Designing a minibinder against a bacterial short subunit dehydrogenase

Target, a bacterial short subunit dehydrogenase (possibly a single domain of it): MAQRRGRHAYGDGIDRFGGIDAVVNNAGFGLFGIFEGASREKIQEQFDVNVFGVMDVTRAILAHFRARRSGTIVNVSSGAGVFGLPMISLYNASKFALEGFSESLSYELASQGITVKIVEPGGVLDTKFGARSSDEFGNASVPAGYEDFVVATGKVFEGLRASRHASSEDVAKVIFEATTDGTDRLRYVATEDIQPLVRARRESSEEAYMGLMRERFRN

Starting binder: SSKSFRLLFFRNFIIIKITAEDDGVKVEVDVDDDDDDDDDDDKDEEVEFLIIVLLIAILFVDNF

Structure prediction before any mutation:
Amino acid sequence: MAQRRGRHAYGDGIDRFGGIDAVVNNAGFGLFGIFEGASREKIQEQFDVNVFGVMDVTRAILAHFRARRSGTIVNVSSGAGVFGLPMISLYNASKFALEGFSESLSYELASQGITVKIVEPGGVLDTKFGARSSDEFGNASVPAGYEDFVVATGKVFEGLRASRHASSEDVAKVIFEATTDGTDRLRYVATEDIQPLVRARRESSEEAYMGLMRERFRN
Amino acid sequence: SSKSFRLLFFRNFIIIKITAEDDGVKVEVDVDDDDDDDDDDDKDEEVEFLIIVLLIAILFVDNF
């Protein structure tokens, strides 16, 4: 639904303003909860919005960008597109898919004068992904046996959130930079809170990274 | 001719045209009036997205 309406908005922009210079695919939504408690309908919705919607908008704009041999696609990912966290497996999956899609696409679109950018905001550890967000699966969706894990994990997220926050100003500045800087730089980490985990994922061995993550979420 | 930049925010269906002119910056906005706002159930996220859109528009005005 949103994908088809996004294509309609693209057409309206061409008609009224004579074209589009950049598209910002602003992040979808996150599902928080134990994967086993997620309905098939919620699983489908997560991917429809966060992955397929972006792909549909990209397909719709590419004829325009290619005819102009110019254009910028800015995909707002997340720290969840870089490192896995408990209780957001579907959100992680959707953002990892977006990261892979964007990187692969960047090579072929560069041949057509089109630039792809990935912006990676933090805040994935804030209250929406903590205790309050567990209700998005429905109150009856926490499977038996997971209750202690959910409580303990929620406390880990609350502690991490209290130490740093992602501000809308920081995210906006980085989206603006990515959109306008004229470079072929692909990835922009938008907030400081996720920098240590992003560096751990990208700059250390798998063993060192997994050791760090397991220690953080030990229970 | 004047410089302009036309920006589409997919999830918000907002198109912003920002044109640099000799005596300032002109901003034109086109909002797609559709009723597929199922995402409105996440109102805190919607407000955050709109704040980000506004801040980006301000950055274009200040730097364009």

All structures and outcomes here were computed, so "better" and "worse" refer to predicted interfaces and never to measured affinity.

1. The first design combined L7F and K17L. L7, on the binder's first strand, lay against target A22 and V24, while K17, on its second strand, rested on target F17. Against the starting binder, which served as the reference, the pair likely lost on predicted binding. The model could not place the variant reliably. A phenyl ring may have been too bulky at position 7, but either swap could have been responsible.

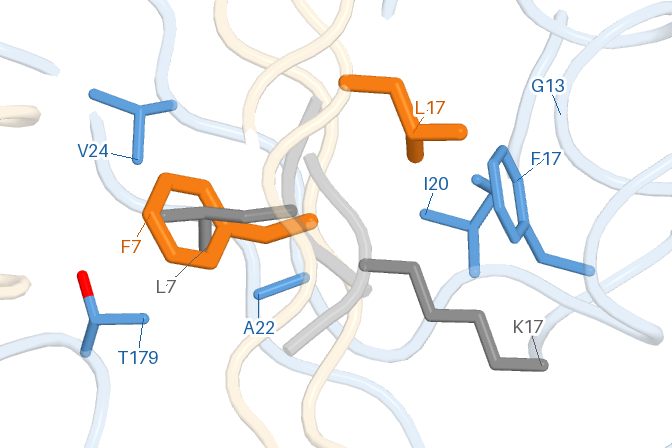
L7F and K17L near target F17, I20, A22 and V24, with old side chains in gray, new ones in orange and target residues in blue. Only one of the repeated predictions is pictured each time, with dashes for its possible hydrogen bonds; the text follows the consensus of the predictions, so the two can differ.

2. F5H changed a first-strand ring that touched target D21, A22 and T179. This swap tended to worsen predicted binding, and no dependable bound structure emerged. Histidine is flat like phenylalanine but smaller and more polar, so it probably covered that patch less well.

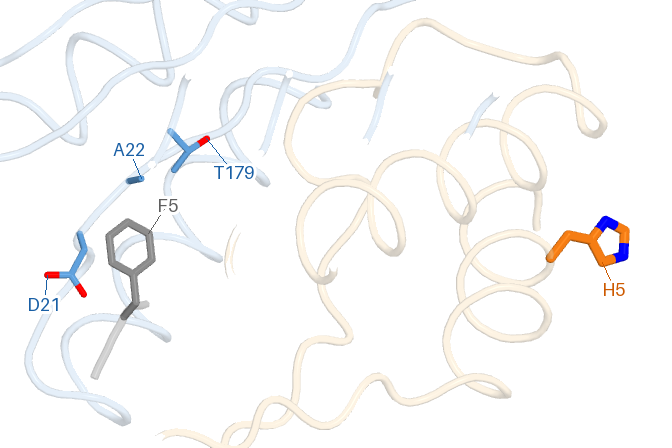
F5H overlaid on the reference pose, beside target D21, A22 and T179.

3. F10E came with E48K. Binder F10 made a backbone hydrogen bond with target V24 and leaned on target N25, G53 and V57; E48, on the binder's helix, only grazed target S168. Together the swaps likely disfavored complex formation in the model, which left the binder's position uncertain. Putting a carboxylate against a largely nonpolar surface is costly, although the charge reversal at position 48 could also have mattered.

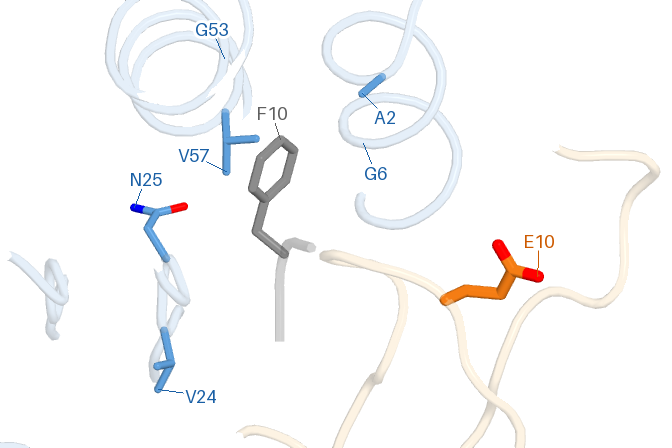
F10E overlaid on the reference pose, with target V24, N25, G53 and V57.

4. R11H replaced an arginine at the end of the binder's first strand that contacted target A27 and hydrogen-bonded to the backbone of target G28. Against the reference, it likely won on predicted binding, and it was carried forward. H11 bonded to the backbone of target N26 instead. Further along, binder L7 gained target V23 and T179, while binder R6 gained target I20 but lost target F17 and its salt bridge to target D21. The shorter side chain may have let the whole strand settle more snugly.

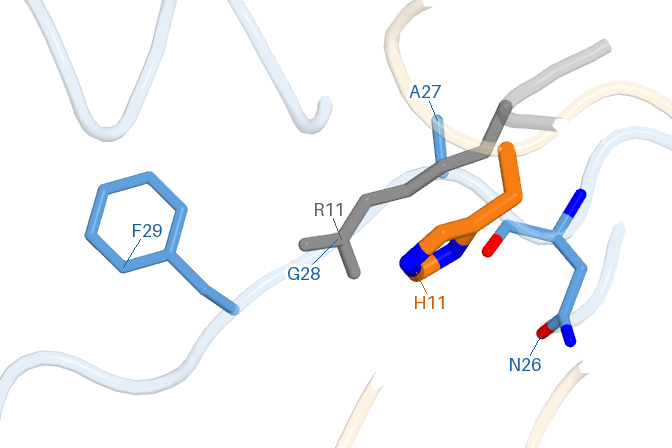
R11H beside target N26, A27, G28 and F29.

5. Next consider F5N, at the binder ring that covered target D21, A22 and T179. It tended to worsen predicted binding severely, leaving no trustworthy pose. Asparagine and histidine both supply less nonpolar surface than phenylalanine, and both lost, which suggests that this site needed hydrophobic coverage more than hydrogen-bonding groups.

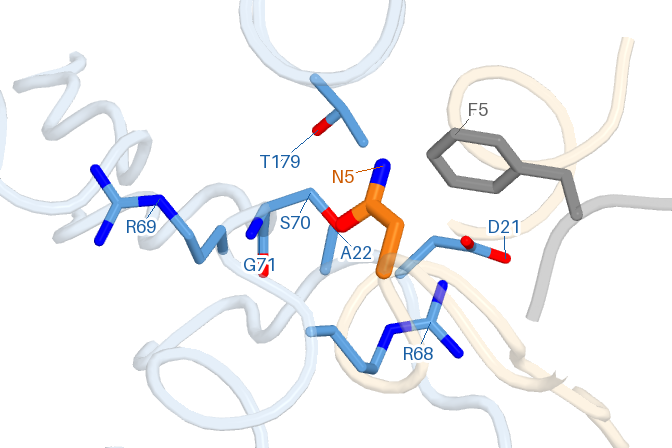
F5N overlaid on the reference pose, near target D21, A22 and T179.

6. S4M was paired with F60I. Binder S4 just brushed target D21, and F60, late in the binder's helix, sat against target F176 and T180. The pair likely disfavored complex formation by a wide computed margin, and the docking became uncertain. Isoleucine cannot reproduce a contact between aromatic rings and is less comfortable in a helix, but S4M may have shared the blame.

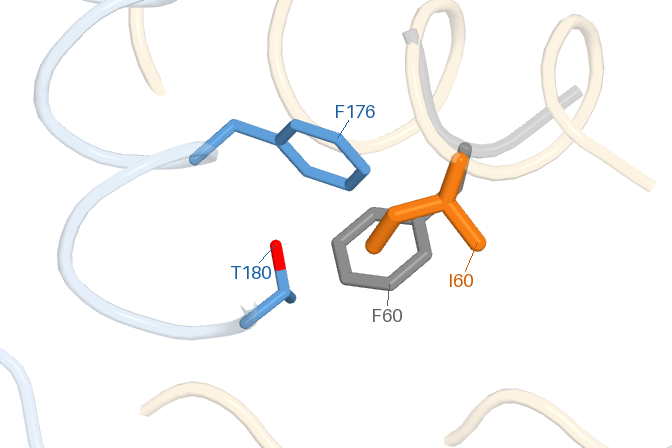
F60I next to target F176 and T180.

7. L7M altered a binder leucine that now contacted target A22, V23, V24 and T179. Against the reference, it likely lost heavily on predicted binding, with no reliable placement on the target. Methionine is similarly hydrophobic, but unbranched and more flexible. The site therefore seemed to depend on leucine's shape as well as its greasiness.

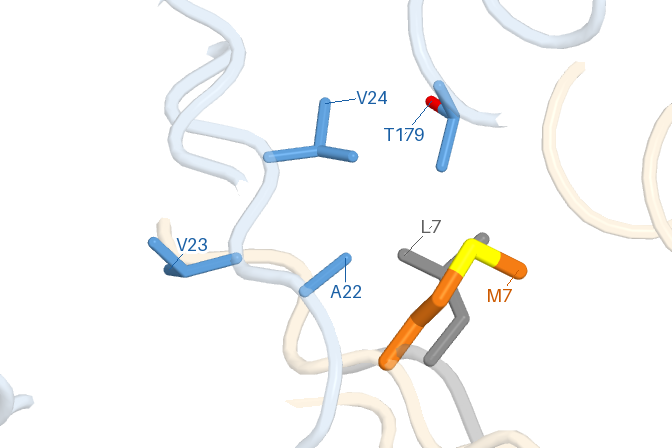
L7M among target A22, V23, V24 and T179.

8. F10Y added a hydroxyl to a binder residue that by now touched target Y10 and V57 and made backbone hydrogen bonds with target V24, N26 and A27. This small addition tended to worsen predicted binding sharply, and the model settled on no convincing complex. The hydroxyl may have lacked room or a bonding partner. As with glutamate earlier, a polar group appeared unwelcome here.

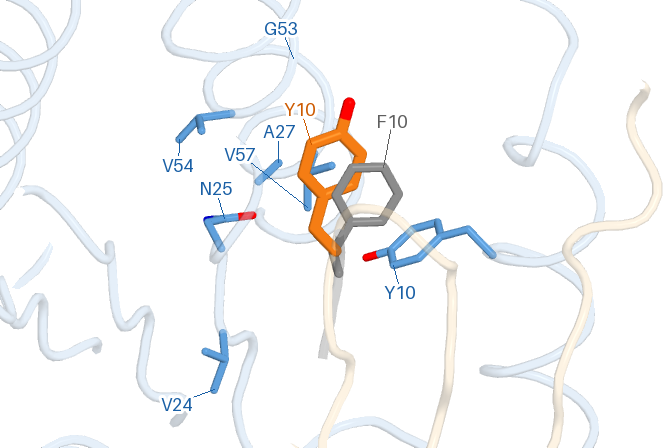
F10Y surrounded by target Y10, V24, A27 and V57.

9. K3R and F13D changed two binder loop residues, neither of which held a steady target contact in the reference. The pair likely favored complex formation in the model and became part of the new reference. R3 and D13 made no lasting contacts either, so the interface did not explain the gain. Aspartate may have suited an exposed turn better than phenylalanine, but the swaps were not tested separately.

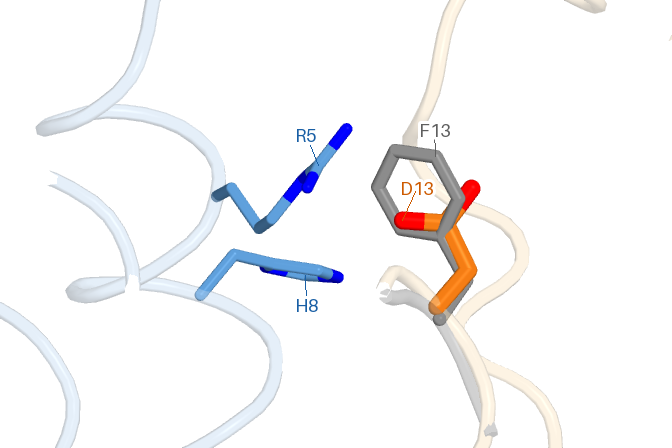
F13D with target R5 and H8.

10. L7F returned, this time with I56F. Binder L7 touched target A22, V23, V24 and T179, and I56, on the binder's helix, touched target A172 and I175. Against the reference, the pair likely lost on predicted binding. F7 kept only target A22 and T179, while F56 left target A172 and lay on I175, F176 and T179. Binder F5 lost its contacts altogether. With both new rings reaching target T179, crowding may have pushed F5 away, though neither swap was isolated.

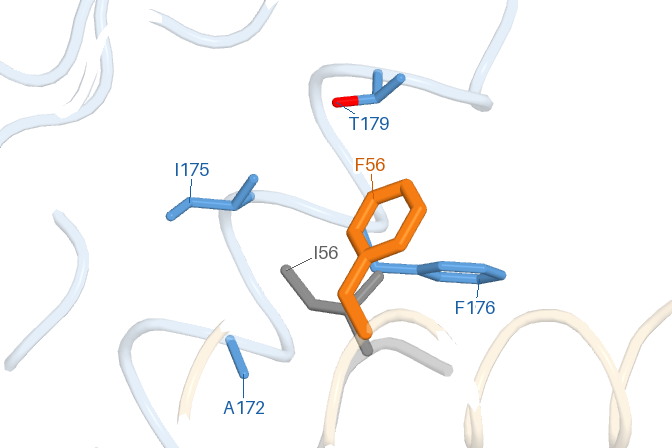
I56F against target A172, I175, F176 and T179.

11. Now consider L8H with D34L. Binder L8 nestled against target F17, I20 and V23 while its backbone paired with target A22 and V24; D34, in a binder loop, made only glancing contact with target R5. The combination tended to worsen predicted binding greatly and gave no credible pose. A polar ring in that hydrophobic cluster was the more obvious suspect, though D34L could have contributed.

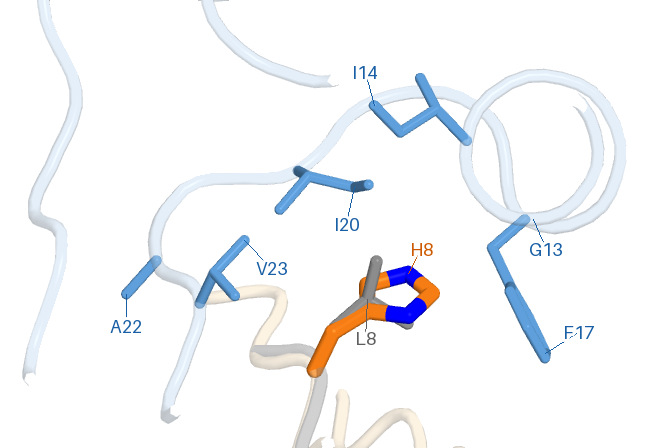
L8H near target F17, I20, A22 and V23.

12. R6H came with D42E. Binder R6 touched target G19 and I20 and formed backbone hydrogen bonds with target D21 and A22, whereas D42, in the binder's helix, had no stable partner on the target. The swaps likely left complex formation unaffected in the model, and the reference stayed. H6 kept all of those interactions, and E42 added none. Position 6 seemed to work largely through its backbone, which histidine could supply equally well.

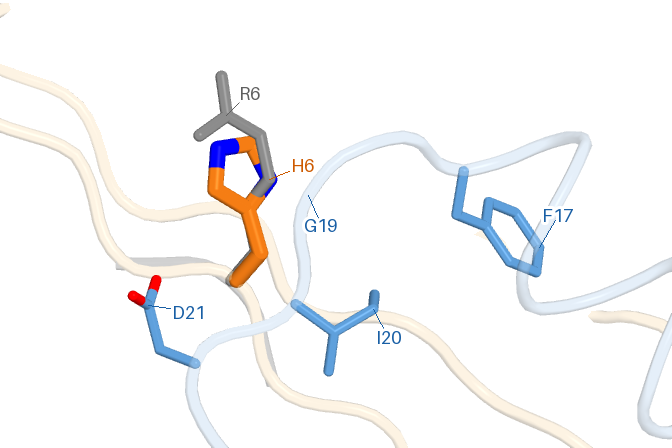
R6H beside target F17, G19, I20 and D21.

13. F9L and I16V each trimmed a binder strand residue. F9 rested on target V24, and I16 had no persistent target contact. Against the reference, the pair likely won on predicted binding, and both swaps were kept. L9 still touched target V24, V16 stayed out of the interface, and binder K17 picked up target I20. Smaller side chains may have helped the binder's strands fit against the target, but the credit could not be divided.

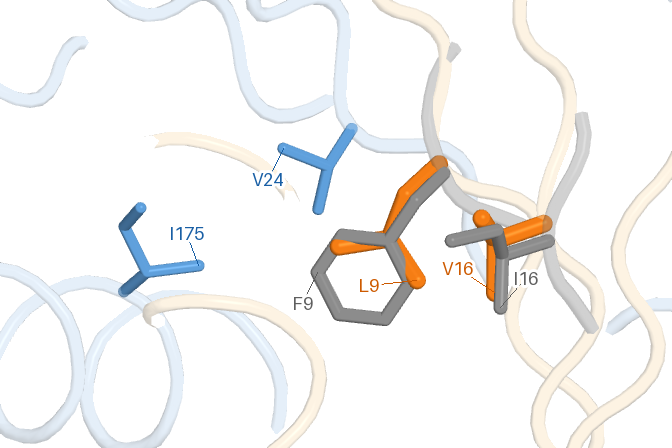
F9L and I16V with target V24 and I175.

14. Consider F10V with E45Q. Binder F10 contacted target Y10, V23 and V57, with backbone bonds to target V24, N26 and A27; E45, on the binder's helix, touched target F29. The pair tended to leave predicted binding alone and was not adopted. V10 held on to target V57 and the bonds to V24 and N26 but lost the rest. Q45 still touched target F29, and binder I52 lost target S168. Valine is nonpolar and favors strands, which may explain why it was tolerated where glutamate and tyrosine were not.

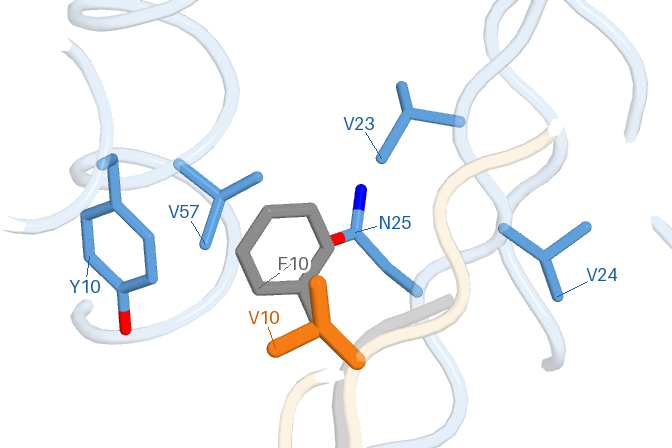
F10V near target Y10, V23, V24 and V57.

15. E21K reversed a charge on the binder's second strand, at a residue with no steady target contact. It likely left complex formation unaffected in the model, so the reference was unchanged. K21 also stayed clear of the target, and the only new feature was binder D41 approaching the similarly charged target E136. Position 21 was probably too far from the interface to matter.

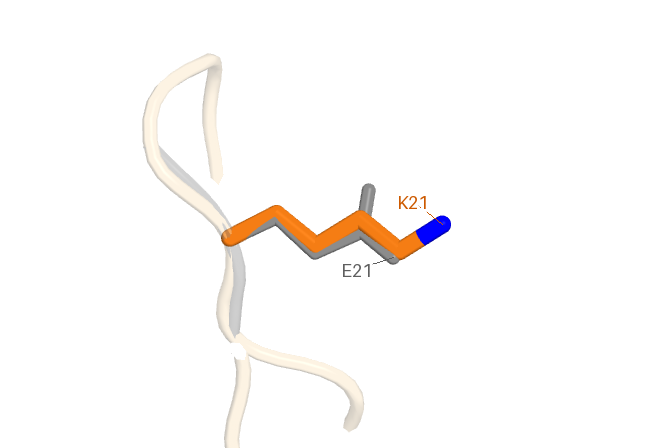
E21K, with no target residue close enough to be drawn.

16. D13L changed the binder's loop aspartate, which had no lasting contact with the target. Against the reference, it likely lost badly on predicted binding, and the binder could no longer be positioned with confidence. Direct contacts did not account for this. Aspartate had earlier replaced another hydrophobic residue in a winning pair, so it may have stabilized the turn or benefited from the positive charge of nearby target R5.

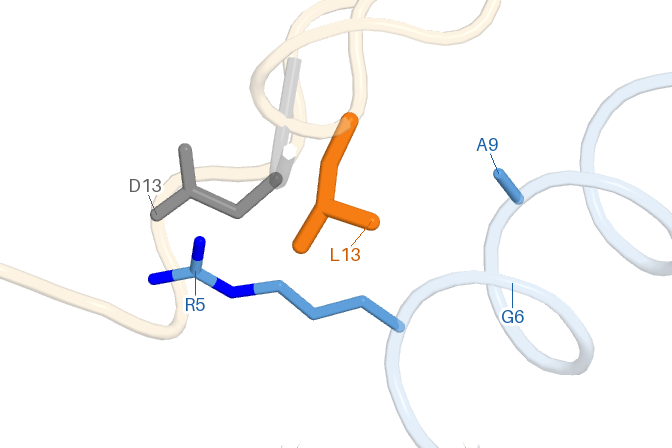
D13L near target R5, G6 and A9.

17. Then consider L8F with E48D. Binder L8 fitted among target I14, F17, I20 and V23, and binder E48 now hydrogen-bonded to target S168. The pair tended to worsen predicted binding substantially. F8 kept its backbone pairing and target F17 and I20, but lost I14 and V23. D48 lost the hydrogen bond and merely skimmed target K128. The binder also gave up the bond from N12 to the target G28 backbone, K17's contact with target I20 and I52's with target V171. An oversized ring, a shortened acid or both may have unseated it.

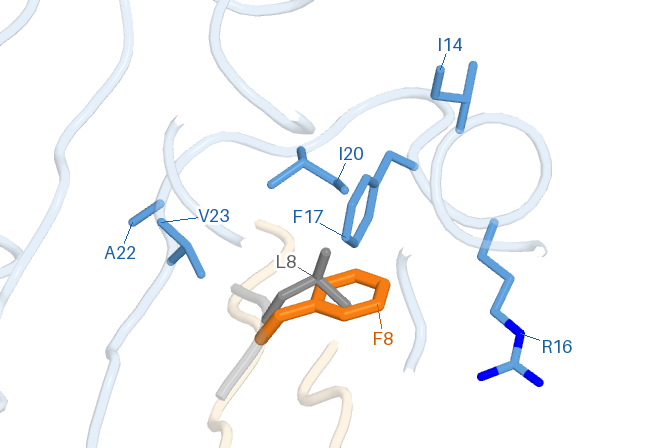
L8F among target I14, F17, I20 and V23.

18. R6F was combined with E48K. Binder R6 lay on target G19 and I20 with its backbone bonded to target D21 and A22, and binder E48 bonded to target S168. The pair likely disfavored complex formation strongly in the model, yielding no dependable pose. Histidine had been tolerated at position 6, but phenylalanine is larger and lacks polar atoms. Lysine may also have broken the bond to target S168. Every design that changed E48 lost, although each carried another swap too.

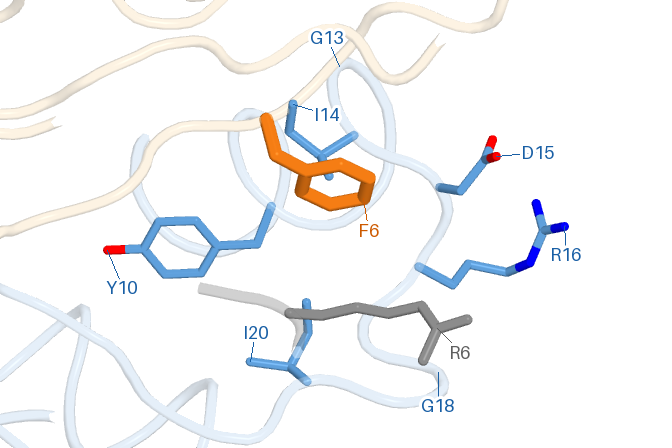
R6F overlaid on the reference pose, near target G13, I14, G18 and I20.

The best design overall was design 13, carrying K3R, F9L, R11H, F13D and I16V. It had a confidently modelled interface and was predicted to bind far better than the starting binder.

Final binder: SSRSFRLLLFHNDIIVKITAEDDGVKVEVDVDDDDDDDDDDDKDEEVEFLIIVLLIAILFVDNF

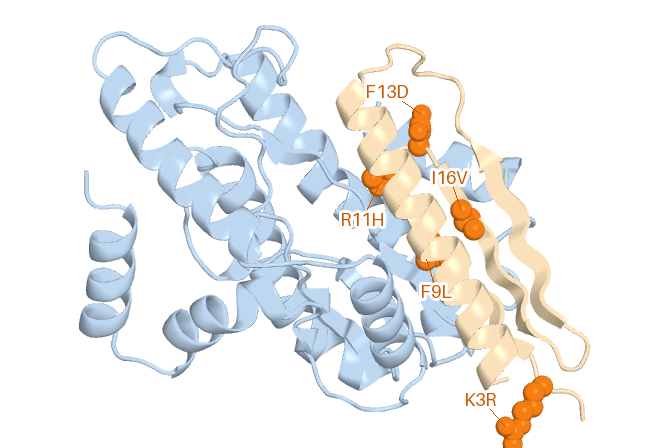
The final complex, with the target in pale blue, the binder in pale orange and the side chains changed from the start as orange spheres.

For this target, the predictions favored a binder strand whose backbone at positions 6, 8 and 10 paired with the target stretch from D21 to A27. That strand needed well-fitted nonpolar side chains: phenylalanine at 5, leucine at 7 and 8, and phenylalanine or possibly valine at 10. Leucine served at 9, and histidine was favored over arginine at 11, where it reached the target N26 backbone. Position 6 accepted arginine or histidine, and loop position 13 preferred aspartate to leucine.

The binder's helix supplied the other main surface, with I52, L55, I56, L59 and F60 covering the target helix from S168 to T180, and E48 bonding to target S168. The evidence here came only from paired swaps, but it favored keeping E48, I56 and F60. The predictions argued against polar groups at binder positions 5 and 10, methionine at 7 and, less certainly, rings at 7 and 8.